Mutational analysis of a minibinder designed against RecX

The target was the regulatory protein RecX from Pasteurellaceae, possibly a single domain of it. The site was a mostly helical surface with many basic and polar side chains and some hydrophobic ones. All structures and binding changes here were computed, and none was observed experimentally.

Target sequence: MSSLAFNYIVNLLSRREYSEFELRNKMQEKNFSEEEIDDALSRCQAKNWQSDRRFSENYLNSRVQKGYGVGRIRQELRQLKGVSSDIIDEVLMESEIDWYEMAENLLRKKFPNYNEQQTPKMKQKIWQYMLSHGFRSDEFADLIGQNQSEWD

The starting binder, of 78 residues: MYSEEVLEIMRKIFRKFGLEEEFEEFAKNNSGVLSAFVKDPGDFDPFDKVATALMRFLYQKFDDEEADEFLEAIFDEI

Each step mutated the binder of the best design so far, and was compared with that design.

Step 1 introduced Y59H, Q60R, D64E and E65D. The original residues had no assignable contacts, because the starting design lacked a reliable pose. The variant came out ahead in the prediction and was carried forward. In helix 3, H59 packed against target L80, while R60 made no stable contact. In helix 4, E64 lay against target Y59 and formed a salt bridge with K81, despite the nearby like charge of E22, and D65 paired with target K66. These charge pairs may have anchored the binder, although no mutation was isolated.

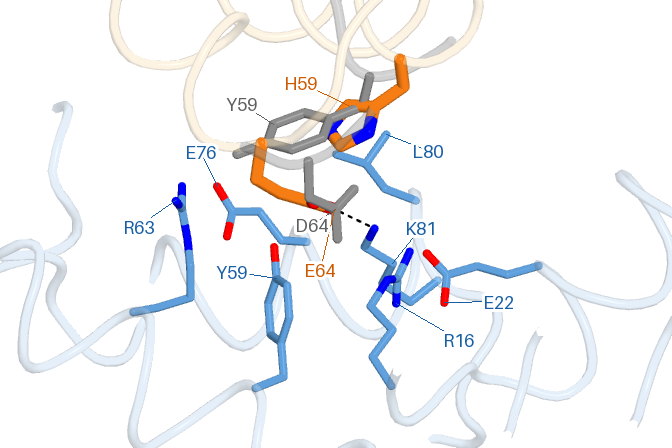
D64E and Y59H near target Y59, R63, L80 and K81, with old side chains gray, new ones orange and target residues blue. Only one of the repeated predictions is pictured each time, with dashes for its possible hydrogen bonds; a bond that most other predictions lack is treated as absent in the text.

Step 2 combined F17Y, P41G, D65E and F75Y. F17 had no steady contact, the loop backbone at P41 hydrogen-bonded to target Q128, and D65 paired with target K66. F75, in helix 4, packed against target K110, F111, K125 and Y129. The set ranked lower and was dropped. The binder shifted, Y75 moved onto target S132, and positions 17, 41 and 65 made no lasting contacts. The lost hydrogen bond, salt bridge and aromatic packing could each have contributed.

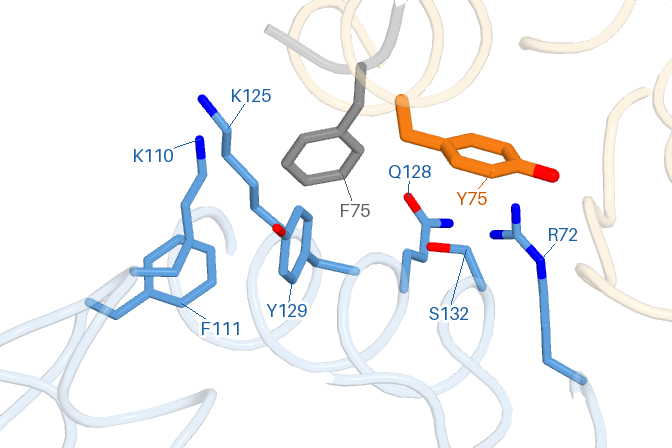
F75Y with target K110, F111, K125, Y129 and S132.

In step 3, F44D replaced a helix 3 ring that rested on target L131. The calculation disfavored it, and it was not kept. No reliable pose remained, possibly because this design depended on a hydrophobic contact with the leucine.

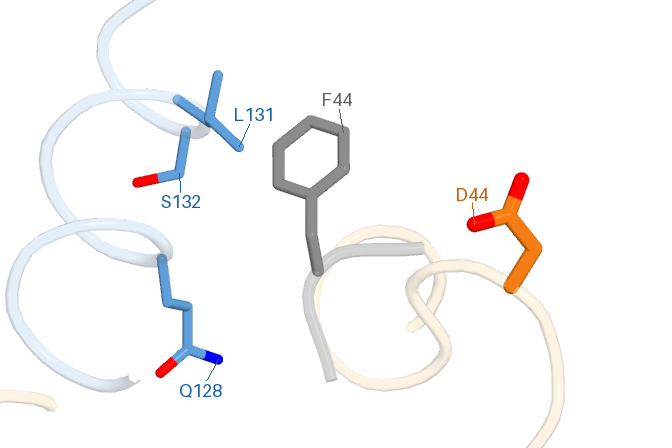
F44D beside target Q128, L131 and S132.

Step 4 made T52L, M55Y and E64V. In helix 3, T52 grazed target Q75 and M55 packed against target L80, while E64 contacted target Y59 and K81. The variant was predicted to bind much more weakly and was discarded. Its placement was uncertain. Valine could not preserve the K81 salt bridge, but the larger residues at 52 and 55 might also have interfered.

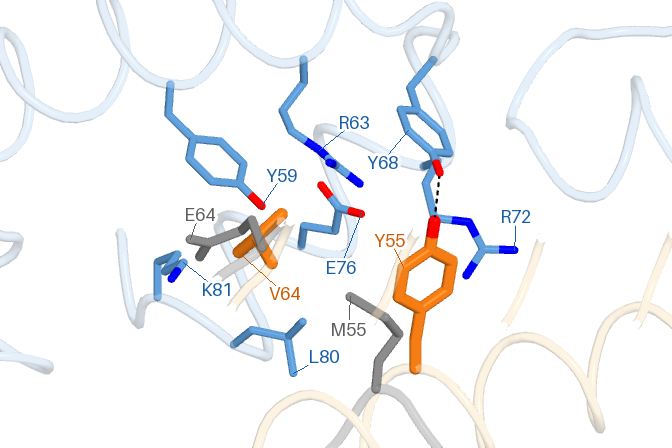
M55Y and E64V near target Y59, R63, L80 and K81.

Step 5 tested T52F alone, at the threonine that just reached target Q75. The mutation was predicted to be beneficial and was retained. F52 packed against target Q75 and Q79, and the backbone of binder F75 gained a hydrogen bond to target K125. The ring probably covered glutamine surface that threonine was too short to bury.

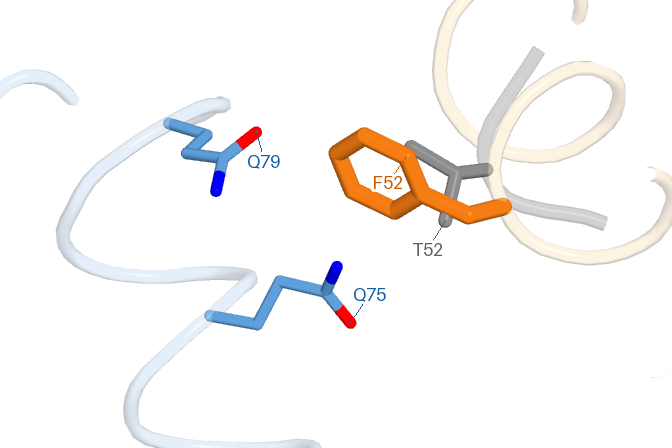
T52F with target Q75 and Q79.

Step 6, F75D, replaced the ring lying against target K110, F111, K125 and Y129. It came out far behind in the prediction and was rejected. The model could no longer place the binder with confidence. Despite the neighboring lysines, nonpolar packing apparently mattered more here than complementary charge.

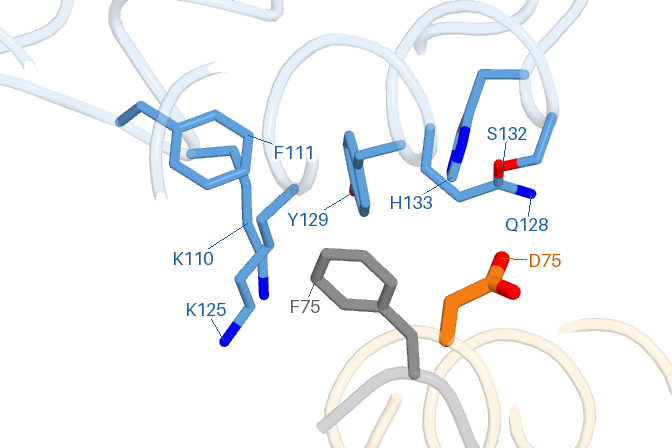
F75D among target K110, F111, K125 and Y129.

Step 7 combined K12E, F44D and D48V. K12, in helix 1, had no stable contact. In helix 3, F44 packed against target L131 and S132, and D48 brushed S132. The variant was strongly favored by the calculation and became the best design so far. In a shifted pose, D44 hydrogen-bonded to target W127 and lay against W127 and L131, V48 packed on L131, and E12 remained unengaged. Binder Y2 gained packing against target Q124 and Q128 and a hydrogen bond to Q128. Meanwhile, binder P41 and G42 lost their backbone hydrogen bonds, and F52 left target Q79. Valine may have taken over the hydrophobic role of F44, allowing the aspartate that was disfavored in step 3, but the individual contributions were not separated.

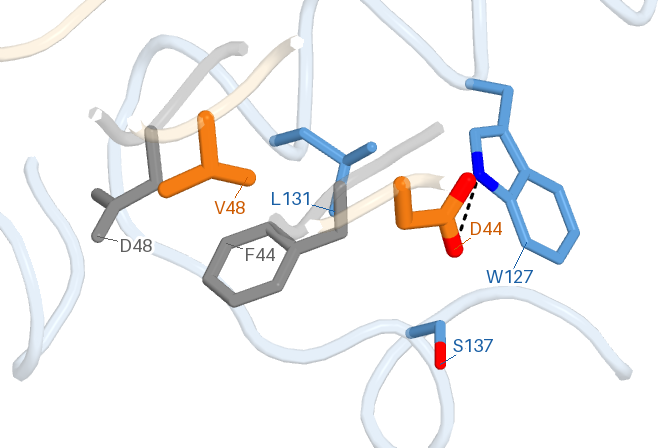
F44D and D48V with target W127, L131 and S137.

Step 8 introduced V48A, F52Y, R60V and I78L. V48 contacted target L131, and F52 now lay against target G71, R72, Q75 and G134. R60 packed on target L80 and hydrogen-bonded to the Q79 backbone, while the loop residue I78 grazed target K125 and Q128. The combination ranked far lower and was set aside. It gave no dependable pose. Shortening residues 48 and 60 probably removed useful contacts, and the tyrosine hydroxyl may have fitted poorly.

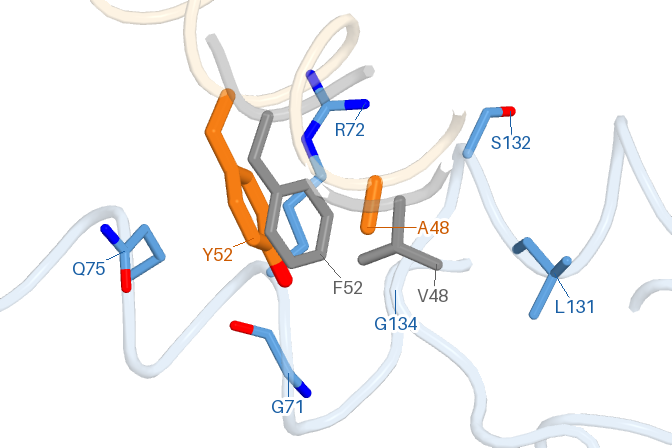
F52Y and V48A near target G71, R72, Q75, L131 and G134.

Step 9 returned to F75D, with the ring now resting on target Y129 and S132. The prediction was again strongly deleterious, and phenylalanine stayed. D75 still touched Y129 but not S132, and binder R60 lost its packing on target L80. The small, charged side chain was evidently a poor substitute in either pose.

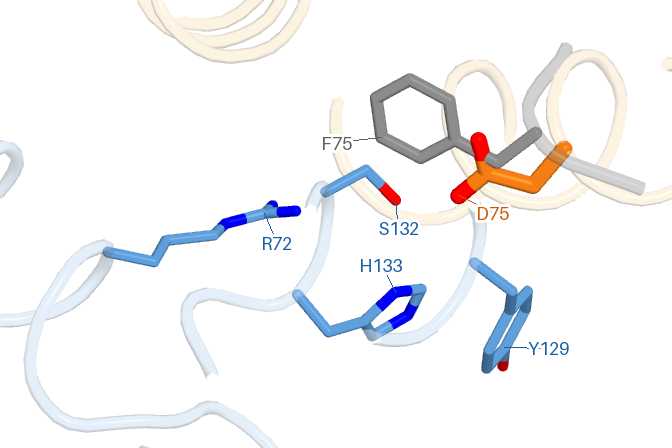
F75D with target R72, Y129, S132 and H133.

In step 10, I78M changed the terminal residue, which lightly touched target K125 and Q128. It was predicted to be about neutral and was not adopted. M78 made no steady contact, suggesting a peripheral position. Binder Y2 also lost its contacts with target Q124 and Q128, so these may have contributed little.

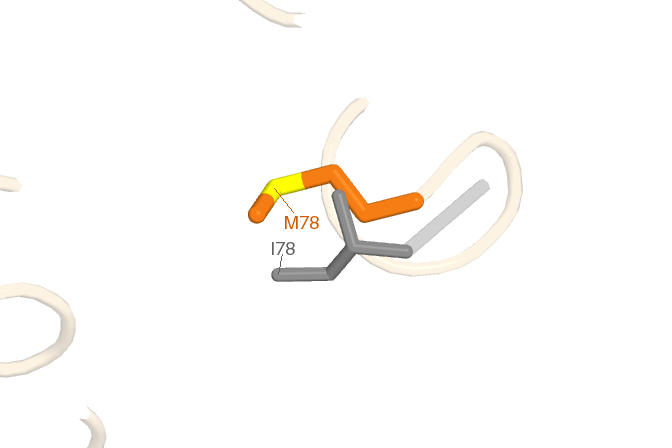
I78M, with no target residue close enough to be drawn.

Step 11, E64K, reversed a charge that formed salt bridges with target R63 and K81. Binding was predicted to be much weaker, so glutamate was kept. The pose became unreliable, most likely because lysine replaced attraction to this basic patch with repulsion.

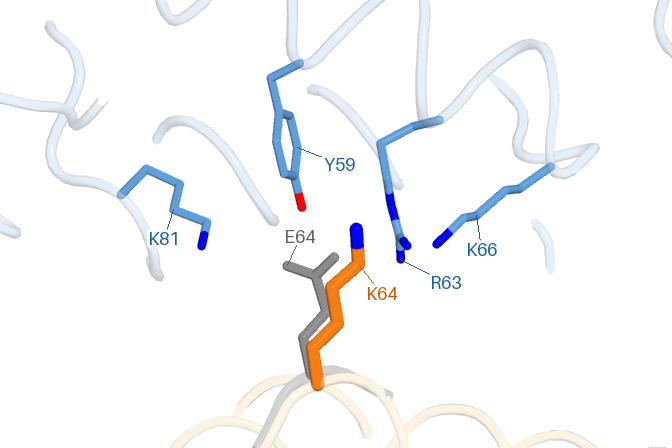
E64K near target Y59, R63, K66 and K81.

Step 12 made D44M, E77A and I78H. D44 hydrogen-bonded to target W127 and packed against W127 and L131. E77 grazed target K125, and I78 grazed K125 and Q128. The calculation strongly disfavored the set, which was dropped. The binder moved, and M44 packed against target Q124, W127 and L131 without the hydrogen bond. A77 lost contact and H78 only brushed Q128. Binder P41 and G42 regained backbone hydrogen bonds, while Y2 disengaged. This partial return to the earlier contacts may have undone the gain of step 7.

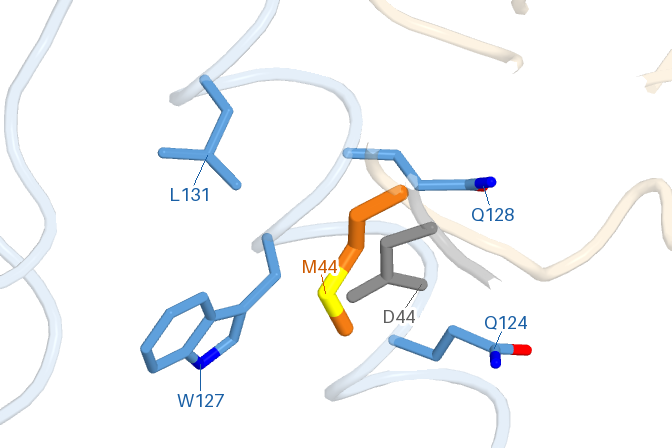
D44M with target Q124, W127, Q128 and L131.

Step 13 isolated E77A, at the end of helix 4, where glutamate made marginal contact with target K125. The ranking was essentially unchanged, and the mutation was not kept. Alanine touched K125 just as lightly. The loss in step 12 therefore probably involved D44M or I78H.

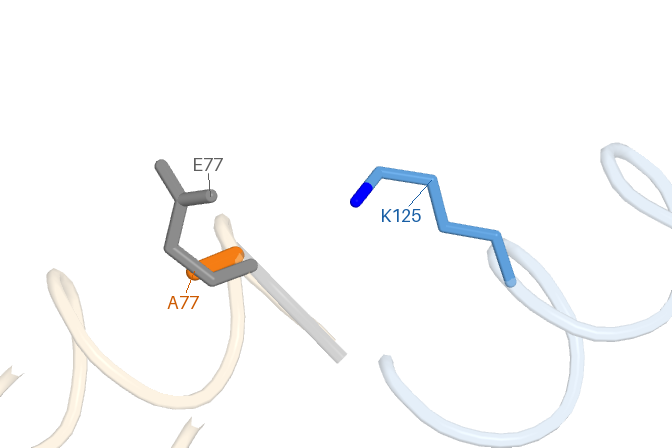
E77A beside target K125.

Step 14, F52H, altered the ring packed against target G71, R72, Q75 and G134. It fell far behind in the prediction and was rejected. No convincing pose was found. Glycines leave the backbone exposed for close packing, and the smaller, more polar histidine presumably covered this surface less well.

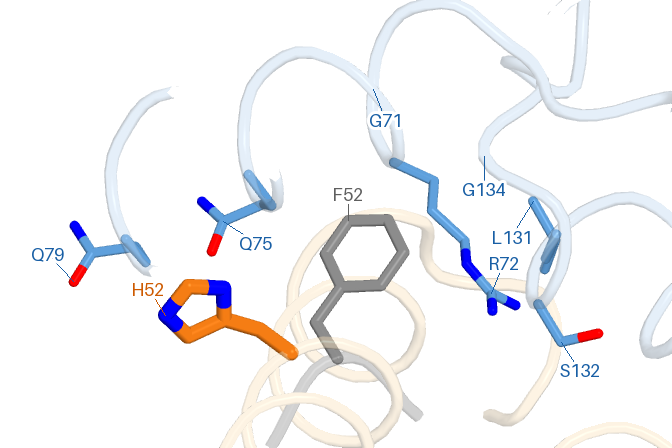
F52H near target G71, R72, Q75 and G134.

In step 15, N29K changed a helix 2 residue with no stable target contact. The variant ranked about level and was not carried forward. K29 also made no contact, consistent with a position outside the interface.

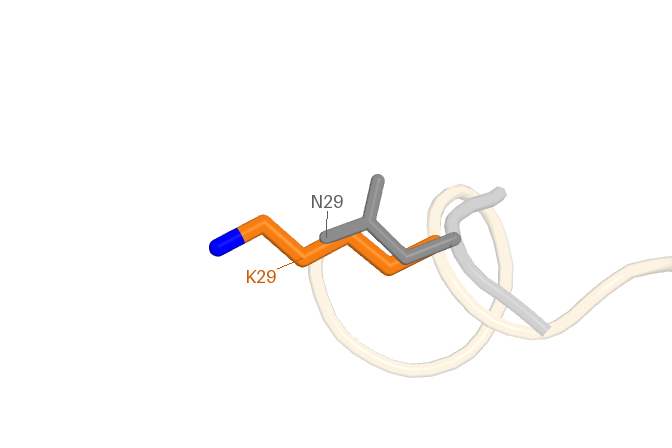
N29K, with no target residue in drawing range.

Step 16 placed asparagine at the ring contacting target Y129 and S132, giving F75N. The variant ranked far lower and was discarded. Its pose was poorly defined. Because asparagine is uncharged, the earlier F75D losses probably reflected removal of the ring and not merely the added charge.

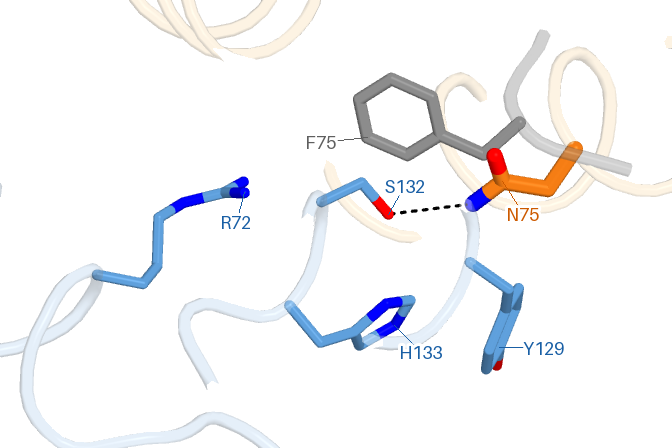
F75N with target R72, Y129, S132 and H133.

Step 17, D40S, changed a loop residue with no lasting target contact. The variant was predicted to bind more tightly and became the best design so far. S40 made no steady contact either, so the contacts did not explain the gain.

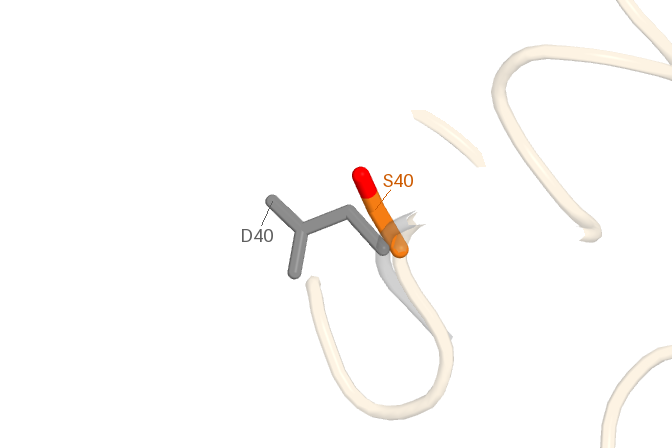
D40S, with no target residue near enough to be shown.

Step 18 combined Y2W, D65E and F75P. Y2, in helix 1, packed against target Q124 and Q128 and hydrogen-bonded to Q128. D65 paired with target K66, and F75 lay on target Y129 and S132. The set was predicted to be strongly deleterious and was not retained. The binder had no reliable placement. Proline removed the ring and may have distorted helix 4, although the other mutations could have shared the cost.

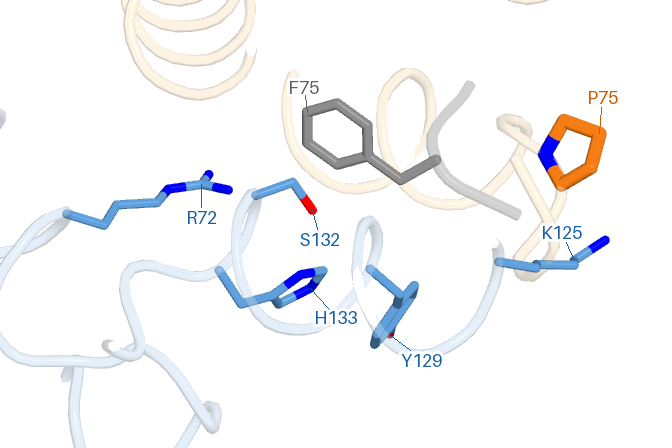
F75P near target R72, K125, Y129, S132 and H133.

The best design overall came from step 17. It carried K12E, D40S, F44D, D48V, T52F, Y59H, Q60R, D64E and E65D, ranked far above the start, and had a confidently predicted interface.

Final sequence: MYSEEVLEIMREIFRKFGLEEEFEEFAKNNSGVLSAFVKSPGDDDPFVKVAFALMRFLHRKFDEDEADEFLEAIFDEI

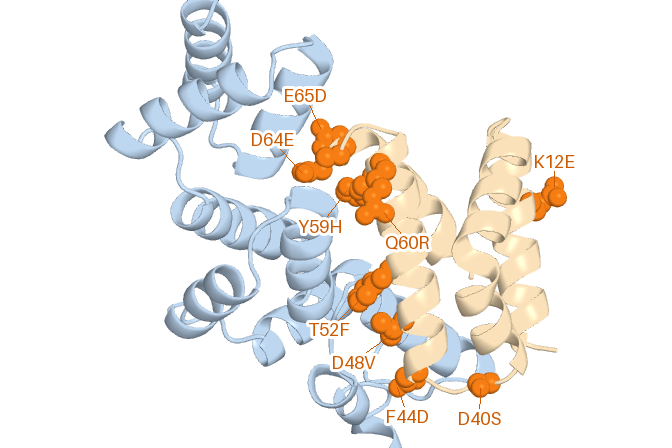
The final complex, with the target pale blue, the binder pale orange and side chains that differ from the start as orange spheres.

The predictions favored an interface carried by binder helices 3 and 4, with phenylalanine at 52 against target G71, R72, Q75 and G134, and at 75 against target Y129 and S132. Binder F47 and V48 supplied nonpolar cover for target L131, and D44 hydrogen-bonded to target W127, though this aspartate was favored only in a design that also gained V48 and E12. Binder R56, H59 and R60 packed around target L80.

The basic target residues were best matched by acids on helix 4. Binder E64 paired with target R63, K66 and K81, D65 with K66, D68 with R63 and R72, and E72 and D76 with K110. Of these, only E64 was tested alone. The calculations argued against a positive charge at 64, histidine at 52 and small polar residues at 75, whereas the single mutations at 29, 77 and 78 made little predicted difference.